Client: The target is pyridoxamine 5'-phosphate oxidase from Dactylosporangium.

Target sequence: MFEGMATWGDFATADAALAAAIRTLLHQYGPGLAYLATIRPDGGPRLHPVSPVLTSTGLYCFVLPSPKRQDLDRDGRYALHSYPAEDNDDEAYLAGRALPVTDPSTLTHLTLLTRAAQGVDWKAYELTIDVAMHVHHDTPTTSTTTVWKPHARPAPRPRENGPCTKAVDSVQ

Starting minibinder: NELSEDEMIEEIIEMVREAKEAAKNAPDSDDYSKADIIEDFMVFVKKFLAKNFPGVPDSIVYDIVNMILLFLQ

Predicted structure:
């Protein structure tokens, strides 16, 4: 598991109960519903409702040609917040990086799953997980917040003899 | 609180008409585009269908929403 590169599948394996709670809240209306935040060219926030797609291994979204798609292509940082529930005040929050989906078999699977129309210029992104949070409200005044983050990779121990050629060679 | 099937169809048709007018009349903007209006509407339709037709399979919801998208382009 790599810091900043964790998939939904990695998250769900690491904390199945939290992943199940978030999955339930994202799908309270059947298809996934949430708000997506992206970063505008001036560094300010942009926010839109979106319909994320969740498989056992990954969290995804499809985006038409739009300013929010341009945001993601320039700066992939995103945040996602659950849609308001009608019968509770529970909340889910995810943040991480949006990465274009390039694997053809993954694209085919997602297209079939969502029945995406041919001839529409959709772009699919995988949403990686830097942080996942769920708030459960037992009563109007009591709540439980649960947070998950991927484990940080151990850094190589530095040497005082200056940089050497080993750093990139340690691809692991 | 549940709508009849005919009432739901009428509401969807009216929402599609309103969305088409909003997209047609939207200013061209880096802040909020016609594509954003269409995508926001697709999300709203998904929620509307799920709330008023809770037994419909997700595949049918996707088919309906994708057909509406083609009409709104």

Consultant: Every structure and effect on binding here is a computed best guess, not a measurement.

Client: I need a binder at least as good as the starting design. Does D63A+L69E clear that bar?

Consultant: No, it is predicted to fall short, so the start remains the incumbent. A63 loses the salt bridge to target R115. E69 keeps target W122 but loses V120, and brings charge to a hydrophobic patch. Either replacement could be responsible.

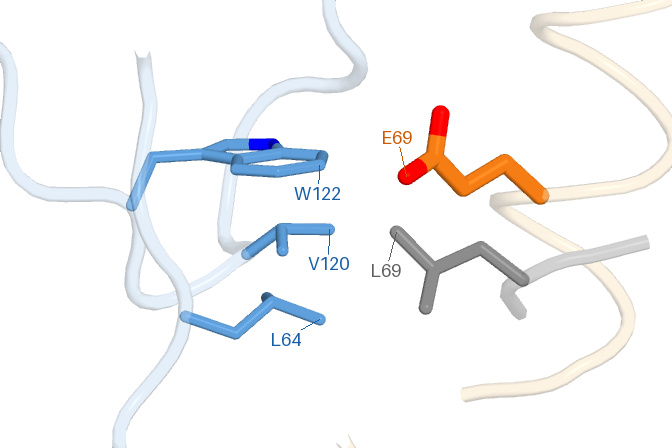
L69E beside target L64, V120 and W122, with the old side chain gray, the new one orange and target residues blue. In every panel, a dashed line is a polar contact in that particular model; the text counts only contacts that most of the models share.

Client: Should K46W+L70F bind worse than the incumbent?

Consultant: Yes, far worse in the prediction. Tryptophan lies against target P31 and S51 but gives up lysine's hydrogen bond to S51. F70 keeps target A117 and adds V120. The lost bond or the extra bulk may outweigh the added contact.

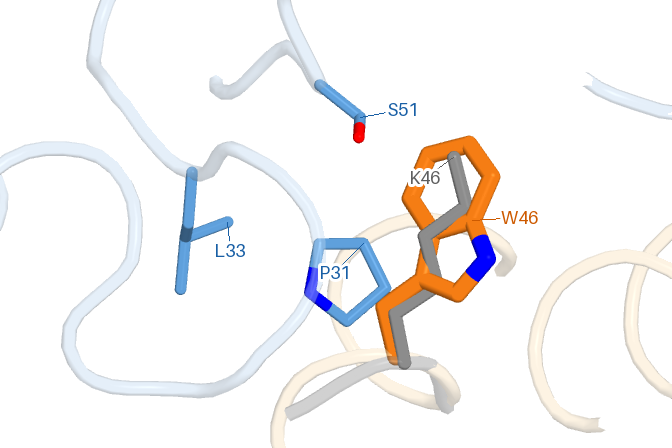
K46W with target P31, L33 and S51.

Client: Evaluate the effect of D40Q on affinity.

Consultant: No discernible effect is predicted, and the incumbent stays. Glutamine still rests on target P49 but loses the hydrogen bond to H48, while other contacts come and go nearby. That bond appears dispensable.

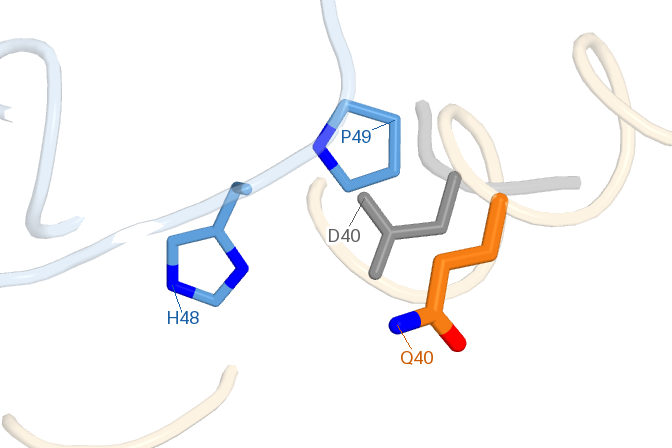
D40Q with target H48 and P49.

Client: Does A50L at least match the incumbent?

Consultant: No, it is expected to bind worse. Leucine keeps target Y29 and reaches G30, but among other shifts, binder V43 leaves target V50 and binder K46 stops packing against target S51. The larger side chain may unsettle helix 2.

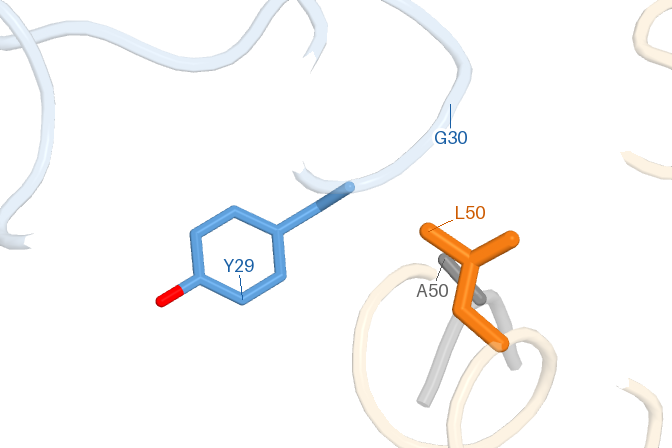
A50L with target Y29 and G30.

Client: We are deciding what to keep. Should D31E bind worse?

Consultant: No, predicted binding is about the same, and it is not adopted in this round. The longer loop residue retains the salt bridge to target R40 and adds one to R46, with no evident benefit.

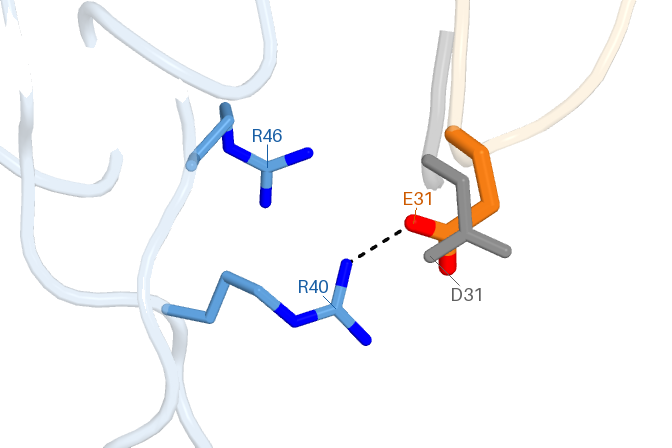
D31E with target R40 and R46.

Client: What does D30E+E39R do to affinity?

Consultant: Predicted affinity drops sharply, and the binder cannot be placed reliably. In the incumbent, D30 makes a backbone hydrogen bond to target R46, while E39 bonds to the backbone of target L64 and pairs with K68. Arginine could repel that lysine, though its effect is not isolated.

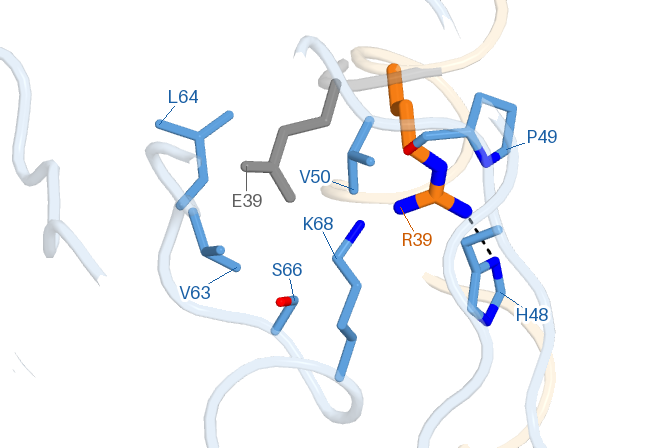
E39R with target residues including H48, L64 and K68.

Client: Is D36I+D63Q at least as good as the incumbent?

Consultant: No, it is predicted to fall far short, with no dependable bound structure. The original aspartates form salt bridges, binder D36 with target K68 and binder D63 with target R115. Neutral side chains cannot, which plausibly loosens both helices 2 and 3 from the target.

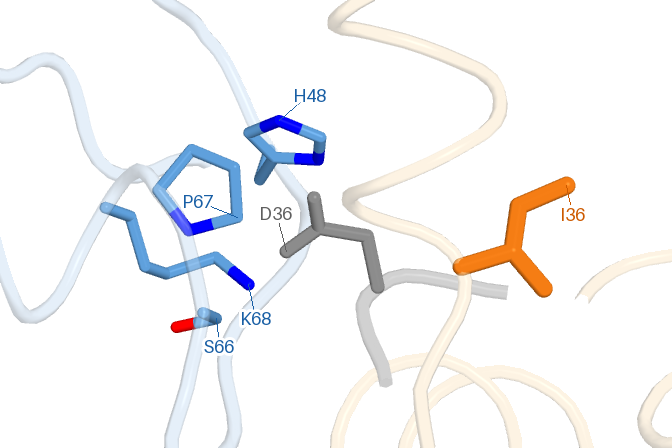
D36I with target H48, S66, P67 and K68.

Client: Should I expect weaker binding from S29P+D36Q?

Consultant: Yes, much weaker as modelled, and the new contacts are uncertain. Binder S29 only grazes target P67, but proline could restrict the binder's loop. Glutamine removes the charge with which D36, lying against target H48, attracts K68.

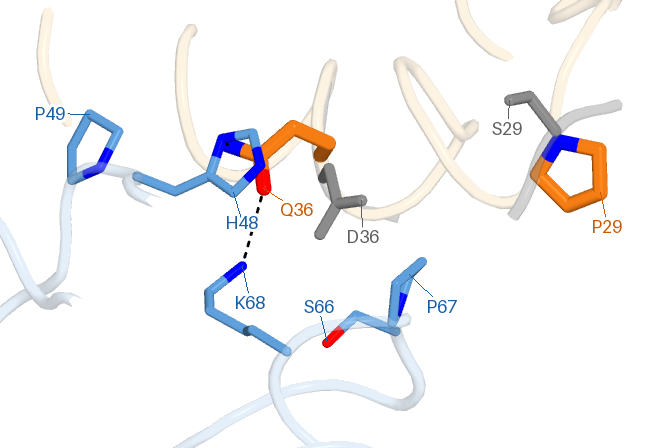
D36Q and S29P with target H48, P49, S66, P67 and K68.

Client: Assess the effect of E39L+N66Q on affinity.

Consultant: Computed affinity falls steeply, leaving no trustworthy placement. Leucine cannot reproduce E39's polar bonds to target L64 and K68. Binder N66 hydrogen-bonds to the backbone of target T114 and R115, a fit for which glutamine may be too long. Their shares of the loss are unknown.

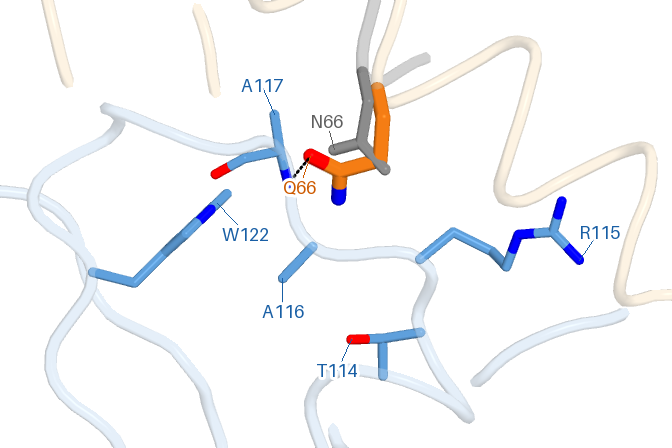
N66Q with target T114, R115, A116, A117 and W122.

Client: Does D31E+V43F meet the incumbent's standard?

Consultant: Yes, it is predicted to surpass it, and becomes the incumbent. F43, on helix 2, keeps valine's contacts with target L33, P49 and V50 and extends to Y83. Binder K46 also gains target L33, and E31 again bridges target R40 and R46. Since D31E alone is neutral, the gain probably comes from the ring filling this hydrophobic patch more fully.

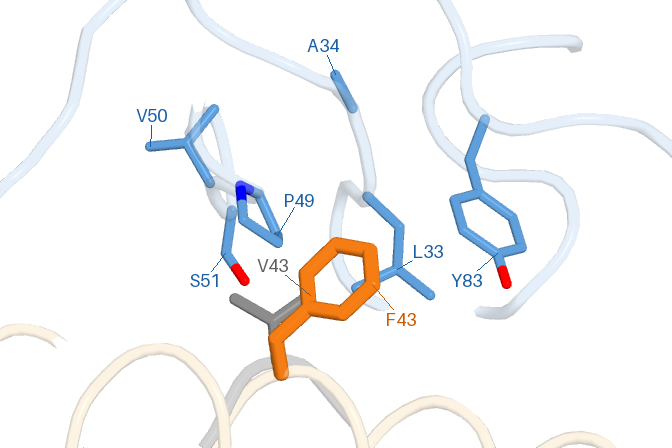
V43F with target L33, A34, P49, V50, S51 and Y83.

Client: Would adding S59D make binding worse?

Consultant: No, it is expected to be about the same, so it is left out. Serine, on helix 3, just brushes target R115, whereas aspartate forms a salt bridge with it. Binder D63 already pairs with that arginine, perhaps leaving little to gain.

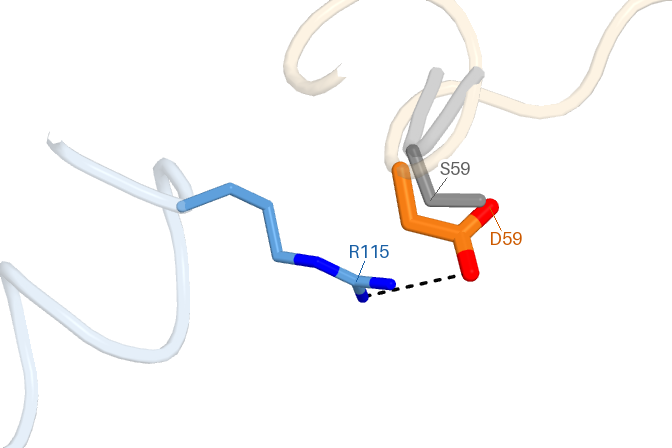
S59D with target R115.

Client: How does D30R+A50L affect affinity?

Consultant: Predicted affinity decreases greatly, and no reliable complex emerges. D30R puts positive charge near target R46, while A50L, unfavorable alone earlier, enlarges the residue facing target Y29. Repulsion and crowding may both contribute.

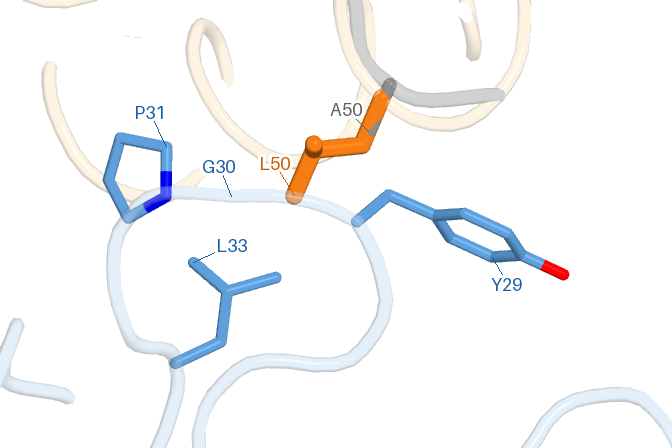
A50L with target Y29, G30, P31 and L33.

Client: Does K47H clear the incumbent's bar?

Consultant: Yes, it exceeds it in the prediction and is carried forward. Like lysine, this helix 2 histidine sits against target Y29, L33 and Y83, although the hydrogen bond to Y83 disappears. A compact, mostly neutral ring may suit those tyrosines better than a flexible, charged chain.

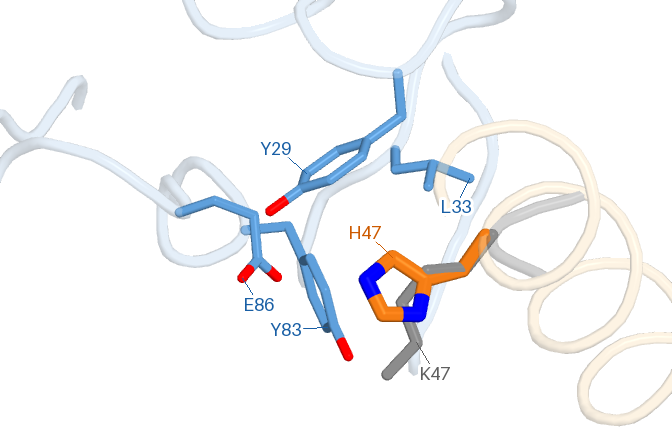
K47H with target Y29, L33, Y83 and E86.

Client: Should A35F+L69Y bind worse than this incumbent?

Consultant: Yes, modelled binding is worse. F35 keeps target L64 and adds P65, while Y69 keeps target V120 but trades W122 for L64. With both rings against L64, crowding is possible, and losing W122 may also matter.

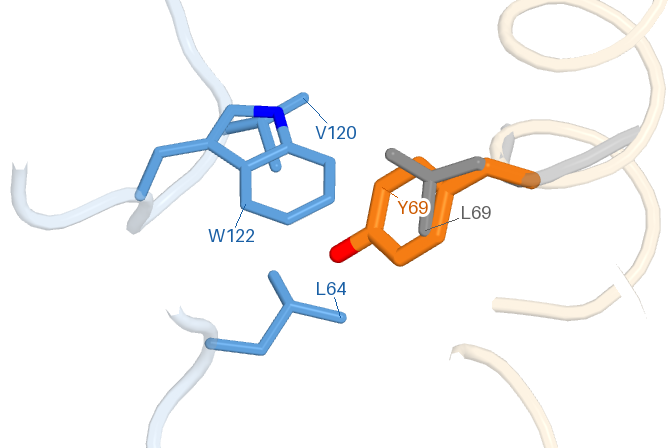
L69Y with target L64, V120 and W122.

Client: Evaluate the effect of Y32F+D36N.

Consultant: Predicted affinity decreases. F32 loses tyrosine's contact with target H48. N36 also leaves that histidine, and only skims target K68 where aspartate makes a salt bridge. A new bridge from binder D30 to target R46 apparently cannot compensate.

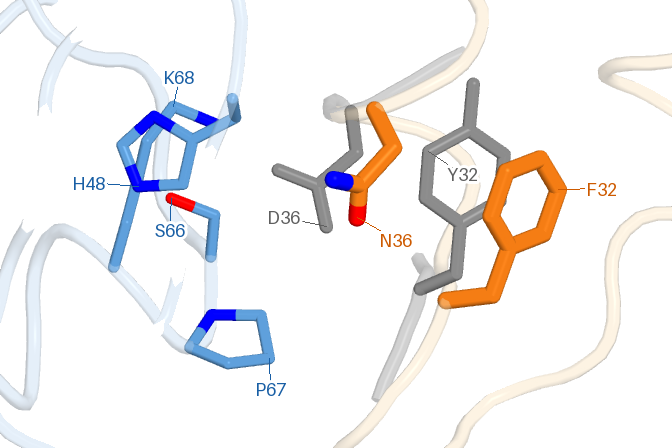
D36N and Y32F with target H48, S66, P67 and K68.

Client: Does A35G+N52Y hold up against the incumbent?

Consultant: Yes, it is predicted to bind better, and both replacements are kept. Alanine rests on target L64, whereas G35 hardly reaches L64 or P65, and binder I38 now settles against L64. Binder position 52 has no consistent target contact before or after. The contacts do not clearly explain the gain or show which replacement supplies it.

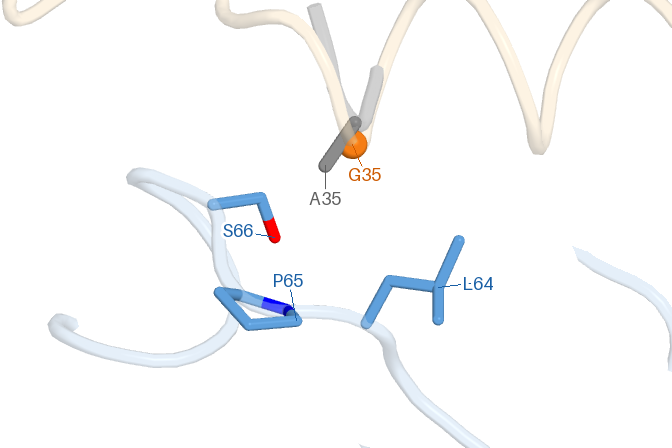
A35G with target L64, P65 and S66.

Client: Which design is best overall?

Consultant: The one carrying D31E+A35G+V43F+K47H+N52Y. It is predicted to bind far better than the start, with a confidently modelled interface.

Final sequence: NELSEDEMIEEIIEMVREAKEAAKNAPDSDEYSKGDIIEDFMFFVKHFLAKYFPGVPDSIVYDIVNMILLFLQ

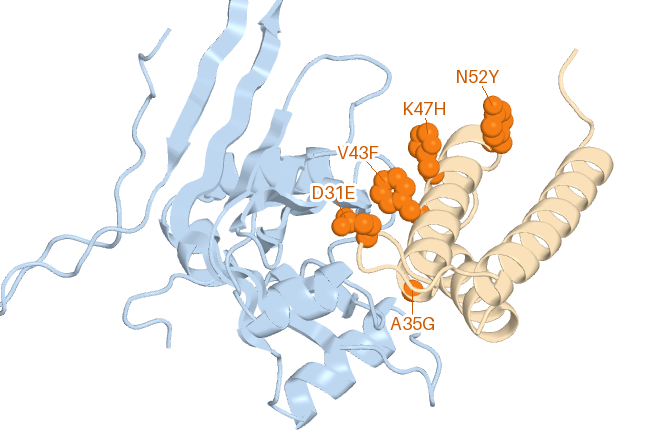
The final complex, with the target pale blue, the binder pale orange and side chains that differ from the start as orange spheres.

Client: What does this target want from a binder?

Consultant: The predictions favor rings at binder positions 43 and 47, phenylalanine and histidine, against the target patch around L33 and Y83. They also favor acidic residues facing the target's positive charges: binder D36 and E39 at target K68, binder D63 at target R115, and either acid at 31 for target R40. Binder Y32, the hydrogen-bonding K46 and N66, and the leucines at 69 and 70 look worth keeping. Support for those residues, as for D36, E39 and D63, comes only from paired replacements.

Small side chains are favored at binder position 50 and, less certainly, 35. The predictions argue against arginine at 30 or 39, a neutral residue at 36, and large aromatics at 46, 69 or 70, again on paired evidence. Extra salt bridges alone bring no predicted gain, so preserve the existing charge pairs and improve hydrophobic packing where there is room.